Scientist: The target is thioredoxin peroxidase from Gammaproteobacteria, an enzyme that reduces peroxides.

Its sequence is: MQNTKLLAGKTFPTIELTNATGATANLVTDSDRWSLIVVYRGYHCPICLKYLNKLEDYTEKLDSLNIDVVAASADTPEQLIKMQEKGLEVSFPVLTGLTLDHMKTLGLYISDPMSDSETDHAFAEPGLFLVNPEGKTVMIEIANAPFIRPDLEQLVSGIEFVFEKDYPIRGTHQY

The starting design is a 76-residue minibinder: NREQRIARLRKMLLAINELIPELKRTIIRAKGKMKKTGGKARAKYRAIYDRAQRELAAAQGVSAVLYEALDIAKAQ

Folding the sequences together gives this model.
């Protein structure tokens, strides 16, 4: 069964997760702000850890643009603790329990662990989504490798351009 | 027992590690508001900033103690 491509310019899917303490949390912010959603592979991915910590360097800029950041993976809360022990230090929510159905809905590539020592569950390969306050998907990046991710300086600069020019949502031709 | 102690420590860590990012977000937001305001409004956001900084330092201290306790429990 092939995944349906996530459509630019359409409503971003509703995805609710339970945070580490059991409270419900959404990928899209509940406020009048933009959502920058980063799906990462899990605690077993050192490149993911580096990317998330680097993203923290941009949180003040993103806040000034009215953008809330959220990260998510298929990890358990206990595995998130392991990532924090490895040096994850971020201000944005890092959600756990992303399911296979969620990954399919988002059109993400899904990997099985290469070995029992890598991790104990299937996980999403990288995804990045920007959603506007009306809930429409504005930017989409989906990759099948941890080292294929948007350069953060270029991404933030591009978002500033979109805001400054009121640049239209591109990639909306359906096929 | 040992497993029950580890589970209780882990639960406390999950809670404190939810609070720490929330405090960091509060600090970021208050800092941004101080840059865009003046007078009484800026003083209000400075007070929020200062309180969140103190709470963050305390929460980080608790987190460090909990991780140390967890390491000790695992070694037993």
């Amino acid at each position: 069964m092939q995944n349906t491509k996530l459509l630019a310019g359409k409503t971003f899917p509703t995805i609710e997760l339970t945070n580490a303490t059991g409270a419900t949390a959404n990928l899209v912010t509940d406020s009048d702000r933009w959502s920058l959603i980063v799906v990462y592979r899990g605690y077993h991915c050192p490149i993911c850890l580096k990317y998330l910590n680097k993203l923290e360097d941009y949180t003040e800029k993103l806040d000034s643009l009215n953008i809330d950041v959220v990260a998510a993976s298929a990890d358990t809360p206990e595995q998130l603790i392991k990532m924090q022990e490895k040096g994850l230090e971020v201000s944005f929510p890092v959600l756990t329990g992303l399911t296979l159905d969620h990954m399919k809905t988002l059109g993400l590539y899904i990997s099985d662990p290469m070995s029992d020592s890598e991790t104990d569950h299937a996980f999403a390969e990288p995804g990045l989504f920007l959603v506007n306050p009306e809930g429409k998907t504005v930017m989409i990046e989906i990759a099948n490798a941890p080292f294929i991710r948007p350069d953060l300086e270029q991404l933030v600069s591009g978002i500033e351009f979109v805001f400054e020019k009121d640049y239209p949502i591109r990639g909306t031709h359906q096929y | 027992n040992r497993e029950q102690r580890i589970a209780r420590l882990r639960k406390m860590l999950l809670a404190i590690n939810e609070l720490i990012p929330e405090l960091k977000r509060t600090i970021i937001r208050a800092k941004g508001k101080m840059k865009k305001t003046g007078g009484k409004a800026r003083a209000k956001y400075r007070a929020i900033y200062d309180r969140a900084q103190r709470e963050l330092a305390a929460a980080q201290g608790v987190s460090a103690v909990l991780y140390e306790a967890l390491d000790i429990a695992k070694a037993q």

What site does it cover?

Colleague: It spans an acidic patch around target Glu60, Asp63 and Asp68, loops around Ala20 and Ser91, and a helix carrying Ile81, Gln84 and Glu85. The binder's first helix makes most of the contacts, with help from its second. All structures and outcomes here are computed predictions, not experimental measurements.

Scientist: What does Ala15→Met do in the binder's first helix?

Colleague: Predicted binding is essentially unchanged. Alanine only grazes target Thr21, and the longer methionine does no more. The starting design remains the parent sequence, the best so far, from which each mutant is made.

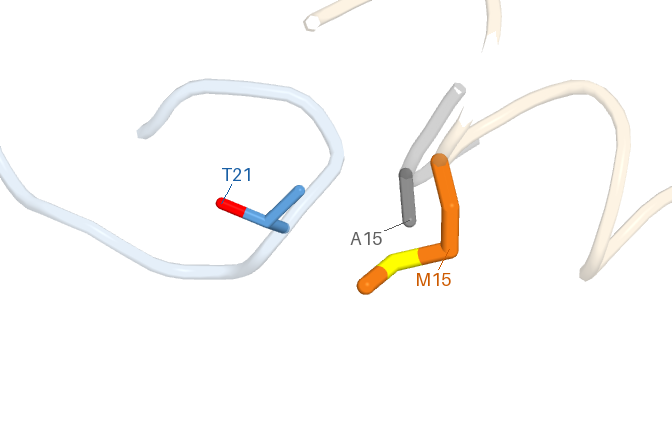
Ala15→Met is shown by target Thr21, with the old side chain gray, the new one orange and target residues blue. Here and below, any dashes link polar atoms that lie close in one sampled model; some don't hold up in repeat predictions, and the text doesn't count them.

Scientist: And Tyr67→Asn, in the second helix?

Colleague: This mutant is predicted to bind more weakly. Tyrosine rests against target Ile81 and Glu85, while asparagine makes no lasting contact, and binder Arg10 loses Ile81 too. The small amide probably cannot cover the surface that the ring does.

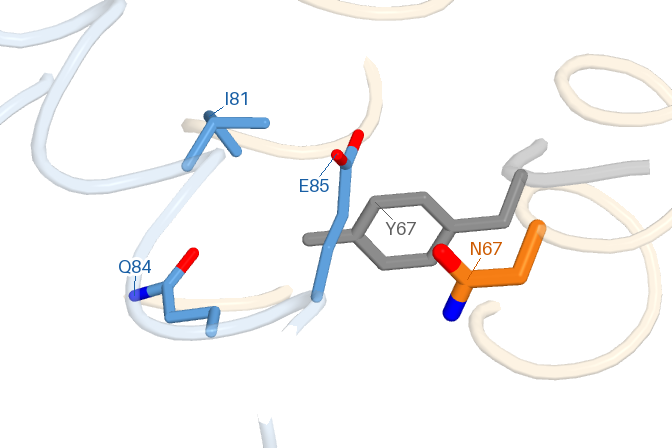
Tyr67→Asn appears with target Ile81, Gln84 and Glu85.

Scientist: What about Arg10→Asp, early in the first helix?

Colleague: The modelled interface deteriorates sharply. Arginine lies along target Glu78 and Ile81, which aspartate hardly reaches. Lost length may matter, as may putting a negative charge near an acidic target helix.

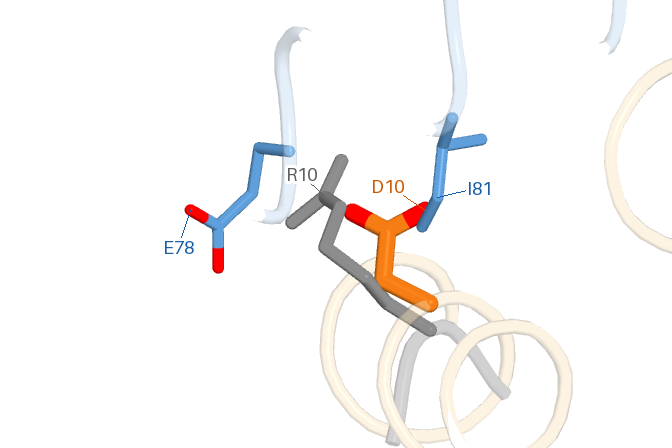
Arg10→Asp is drawn beside target Glu78 and Ile81.

Scientist: How do Asn17→Gln and Glu18→Gln fare together?

Colleague: They are predicted to impair binding greatly. Both sit in the first helix. Gln17 touches target Ile81 and Gln84 but lacks asparagine's hydrogen bond to Gln84. Gln18 keeps target Asn19 and Thr21 but loses Ala20, and binder Arg10 leaves target Ile81. Even conservative replacements can upset polar geometry, though neither can be blamed alone.

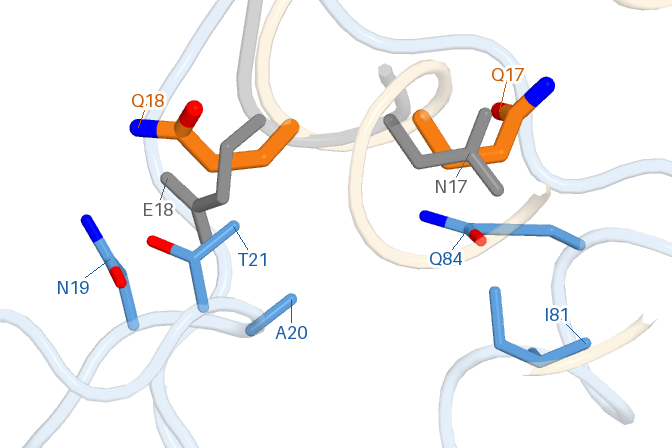
Asn17→Gln and Glu18→Gln appear with target Asn19, Ala20, Thr21, Ile81 and Gln84.

Scientist: What happens with Met12→Ala, in the same helix?

Colleague: It is predicted to bind more tightly. Neither side chain has a stable contact with the target, so contacts do not explain the gain. Alanine's strong preference for helices is one possible reason. The parent sequence now carries Ala12.

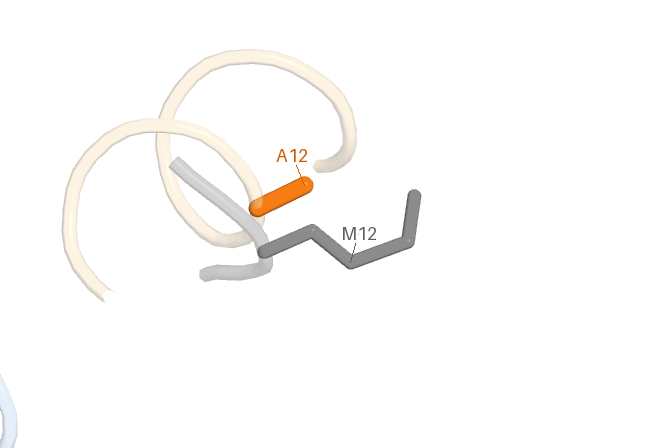
Met12→Ala is shown with no target residue close enough to draw.

Scientist: And Leu14→Lys with Arg25→Gly?

Colleague: That mutant is predicted to bind far worse, and it cannot be placed reliably on the target. In the parent sequence, Leu14 nestles among target Ala20, Pro77 and Ile81, while Arg25 lies against target Ser91 and Pro93 and hydrogen-bonds to the Ser91 backbone. A charge in a nonpolar patch could be costly, as could a glycine that removes contacts and loosens the first helix.

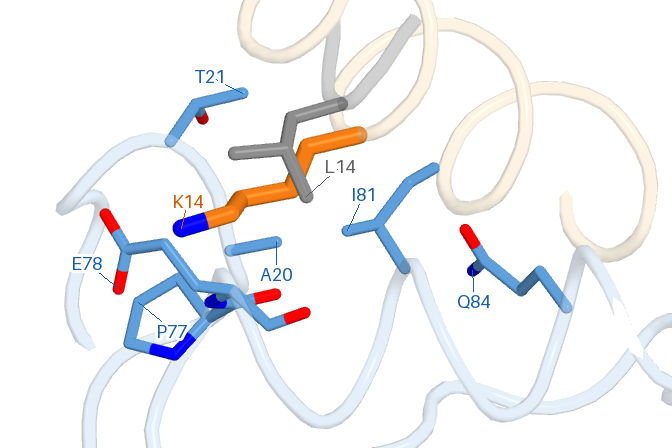
Leu14→Lys, laid onto the earlier design's pose, is shown with target residues including Ala20, Pro77 and Ile81.

Scientist: What comes of Glu18→Leu plus Ile28→Asn?

Colleague: The modelled interaction gets much weaker, again with no dependable placement. Glu18 in the parent sequence hydrogen-bonds to target Asn19 and the Ala20 backbone, which a leucine side chain cannot do. Farther along the helix, Ile28 leans on target Glu60 and Asp63, and asparagine offers less nonpolar bulk. Either loss might be responsible.

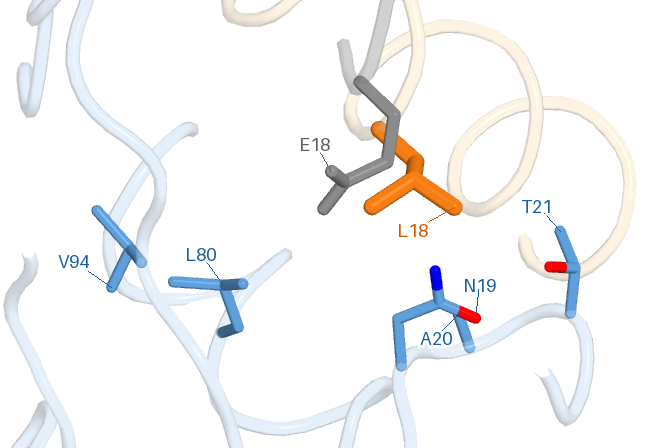
Glu18→Leu appears with target Asn19, Ala20, Thr21, Leu80 and Val94.

Scientist: What does Glu22→Asp do, midway along the first helix?

Colleague: It is predicted to impair binding. Neither residue steadily touches the target, and binder Arg10 even gains a salt bridge to target Glu78, so the contacts leave this unexplained. Aspartate's poorer fit in helices may contribute.

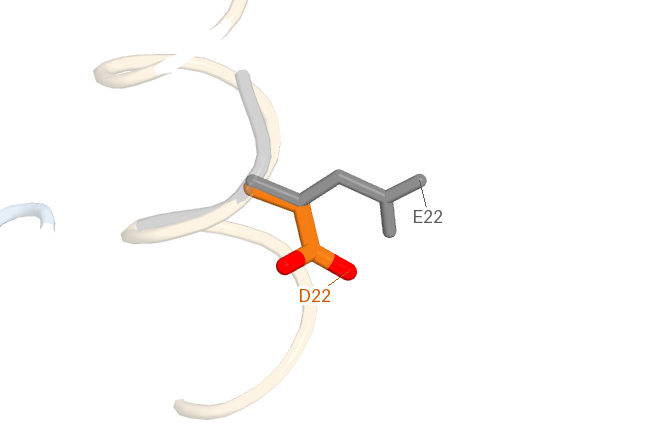
Glu22→Asp is shown with no target residue near enough to draw.

Scientist: How about Glu18→Asn with Leu70→Tyr?

Colleague: The modelled interface deteriorates. Asn18 keeps target Thr21 but loses the hydrogen bonds to Asn19 and Ala20, perhaps because it is shorter. On the second helix, Leu70 only brushes target Glu85, and tyrosine only brushes that and Ile81. Binder Arg10 also trades its salt bridge with target Glu85 for one with Glu78. The replacements' effects cannot be separated.

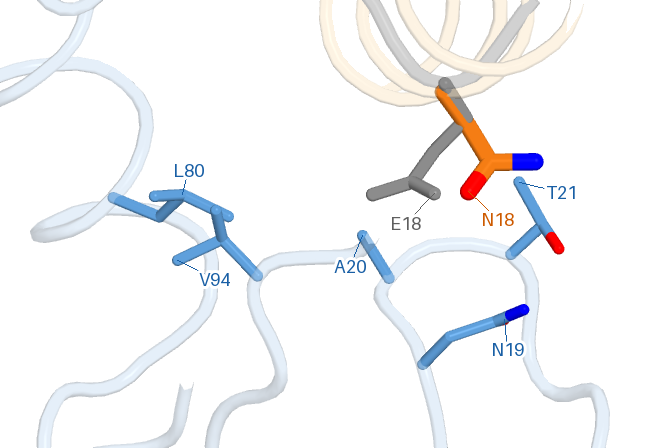
Glu18→Asn is drawn with target Asn19, Ala20, Thr21, Leu80 and Val94.

Scientist: And Arg29→Ala, later in the first helix?

Colleague: This one is predicted to bind much more weakly. Arginine forms salt bridges with target Asp63 and Asp68, despite sitting against the like-charged target Arg33. Alanine scarcely reaches Asp63, and binder Glu18 loses its hydrogen bond to target Ala20. Pairing with the aspartates apparently outweighs the nearby repulsion.

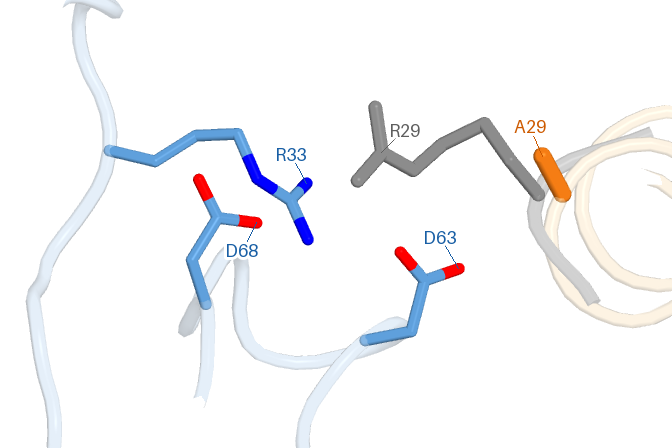
Arg29→Ala appears beside target Arg33, Asp63 and Asp68.

Scientist: What follows from Arg25→Gln and Lys36→Gln in that helix?

Colleague: Together they are predicted to impair binding severely. Gln25 loses the hydrogen bond to the target's Ser91 backbone and the contact with Pro93, merely skimming Ser91 and Phe92. Position 36 gives up only a faint touch on target Ser64. That points toward position 25, without isolating it.

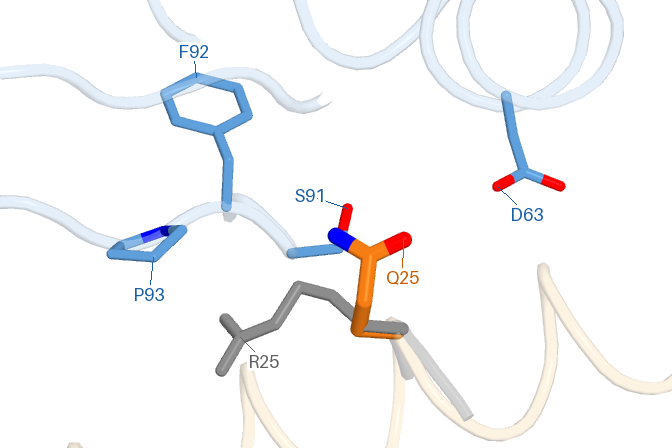
Arg25→Gln is shown with target Asp63, Ser91, Phe92 and Pro93.

Scientist: What about Glu55→Lys and Ser63→Arg, in the second helix?

Colleague: The modelled interaction gets stronger. Ser63 has no lasting target contact, whereas arginine reaches target Glu89 to form a salt bridge, and binder Leu70 settles against target Glu85, although binder Glu18 loses some packing with Ala20. Position 55 holds no steady contact either way. The new bridge is a plausible cause, but both replacements make the binder more positive, which may suit an acidic site. Both join Ala12 in the parent sequence.

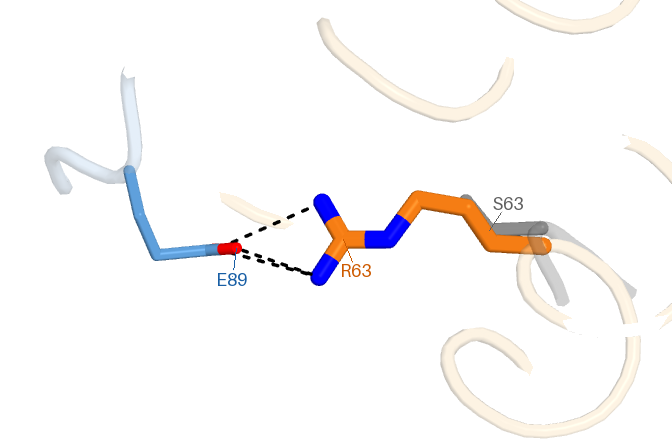
Ser63→Arg is drawn with target Glu89.

Scientist: How does the first helix take Arg10→Asn with Leu13→Trp?

Colleague: The mutant is predicted to bind worse. Asn10 keeps target Ile81 but loses the salt bridge to Glu85. Where Leu13 only grazes Ile81, tryptophan presses against it and hydrogen-bonds to target Gln84. However, binder Asn17 loses its own bond to Gln84, and binder Leu14 loses target Pro77. The new contacts seem not to repay the losses.

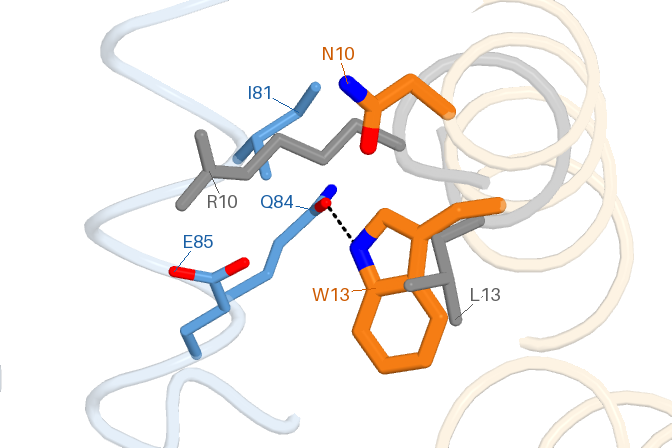
Arg10→Asn and Leu13→Trp appear with target Ile81, Gln84 and Glu85.

Scientist: And Ala15→Tyr together with Tyr67→Lys?

Colleague: Here the modelled interaction gets weaker. Tyr15 makes fuller contact with target Thr21, but Lys67 fails to hold target Glu85 despite its complementary charge. Binder Arg10 also loses target Ile81 and Glu85. This echoes Tyr67→Asn, suggesting that the ring helps position Arg10, though Tyr15 could contribute.

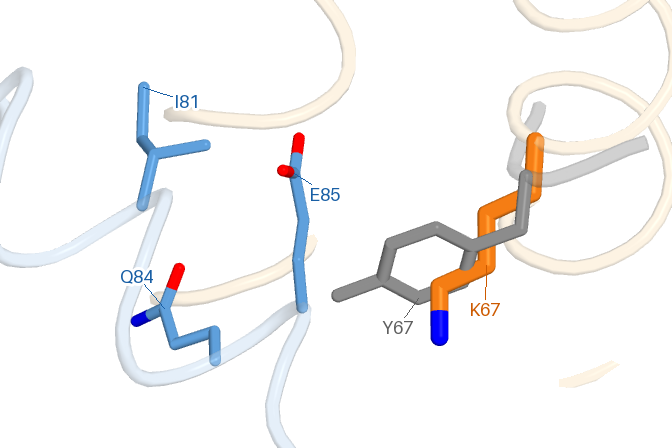
Tyr67→Lys is shown beside target Ile81, Gln84 and Glu85.

Scientist: What does Arg51→Lys do in the second helix?

Colleague: Predicted binding stays about level. The charge is conserved and neither residue engages the target. Binder Arg29 loses some packing against target Asp63 at no evident cost, and the parent sequence stays as it is.

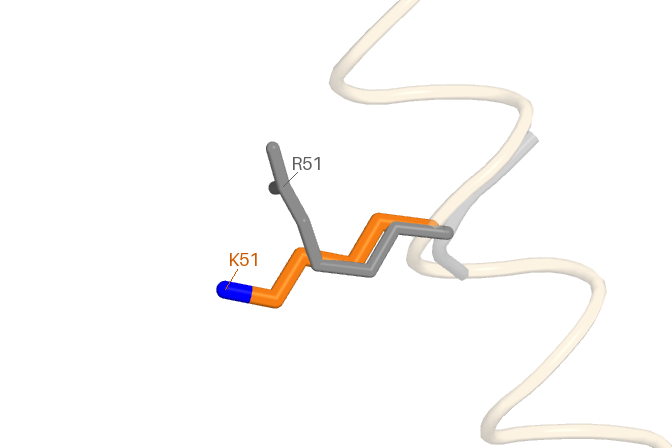
Arg51→Lys appears with no target residue close enough to draw.

Scientist: And Arg25→Thr alone?

Colleague: The modelled interface deteriorates greatly. Threonine retains the hydrogen bond to the target's Ser91 backbone but loses the snug fit against Ser91 and Pro93, and binder Arg29 loses packing with target Asp63. The hydrogen bond alone seems insufficient. A need for arginine's long side chain would also fit the glycine and glutamine mutants.

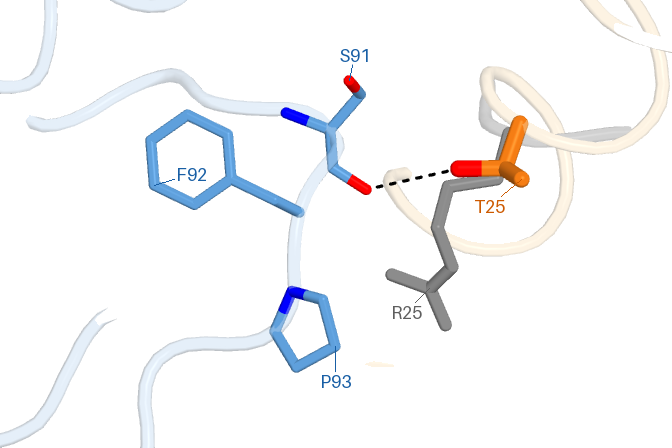
Arg25→Thr is drawn with target Ser91, Phe92 and Pro93.

Scientist: What happens with Arg10→Tyr and Ile20→Thr, both in the first helix?

Colleague: This mutant is predicted to bind far more weakly. Tyr10 still meets target Ile81 but cannot form the salt bridge to Glu85, and binder Leu70 loses its hold there too. Position 20 only brushes target Glu89 either way. Losing the positive charge fits all the replacements at position 10, though threonine might also destabilize the helix.

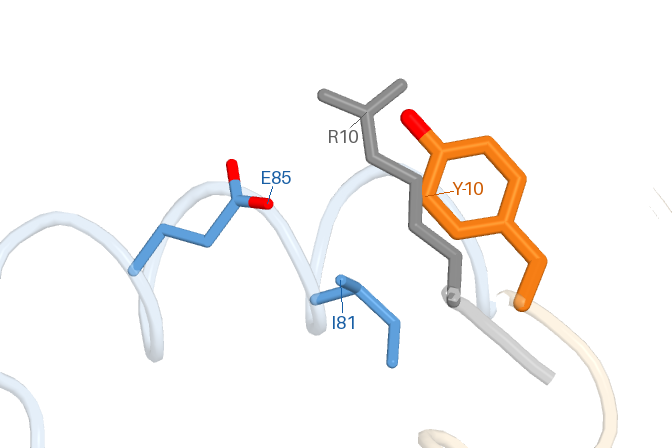
Arg10→Tyr appears beside target Ile81 and Glu85.

Scientist: Which design is best overall?

Colleague: The one carrying Met12→Ala, Glu55→Lys and Ser63→Arg. It is predicted to bind far better than the starting design, with a confidently modelled interface.

Its sequence is: NREQRIARLRKALLAINELIPELKRTIIRAKGKMKKTGGKARAKYRAIYDRAQRKLAAAQGVRAVLYEALDIAKAQ

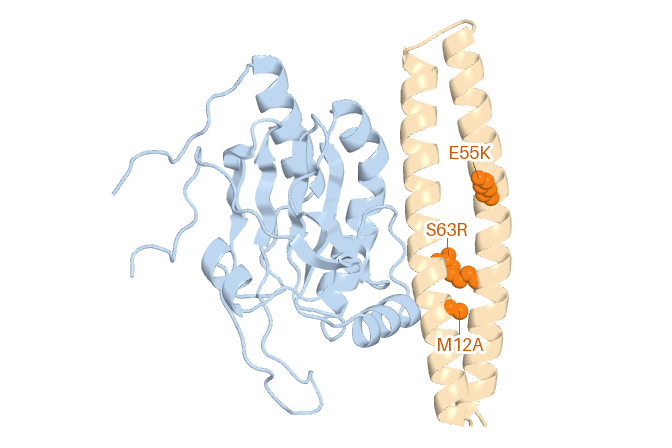
The whole final complex shows the target in pale blue and the binder in pale orange, with side chains that differ from the start as orange spheres.

Scientist: So what does this target want from a binder?

Colleague: The predictions favor long, positive side chains facing its acidic residues. Binder Arg10 pairs with target Glu85, Arg29 with Asp63 and Asp68, and Arg63 with Glu89. Binder Lys24, Lys31 and Lys74 add bridges to target Glu89, Glu60 and Glu85 respectively, though no mutant tests them. Single replacements give the clearest support to Arg10, Arg29, Arg25 along the target's Ser91 loop, and the Tyr67 ring against target Glu85.

Paired replacements suggest, less firmly, keeping nonpolar Leu14 in the target's Ala20, Pro77 and Ile81 patch, and Ile28 against target Glu60 and Asp63. They likewise favor Asn17 for hydrogen bonding to target Gln84, and Glu18 for target Asn19 and Ala20. Away from the contacts, alanine is preferred to methionine at binder position 12, and glutamate to aspartate at 22.

The predictions disfavor shortening or neutralizing the interface arginines, trading Tyr67 for asparagine or lysine, and probably putting a charge at position 14 or gaining new contacts at the expense of established ones.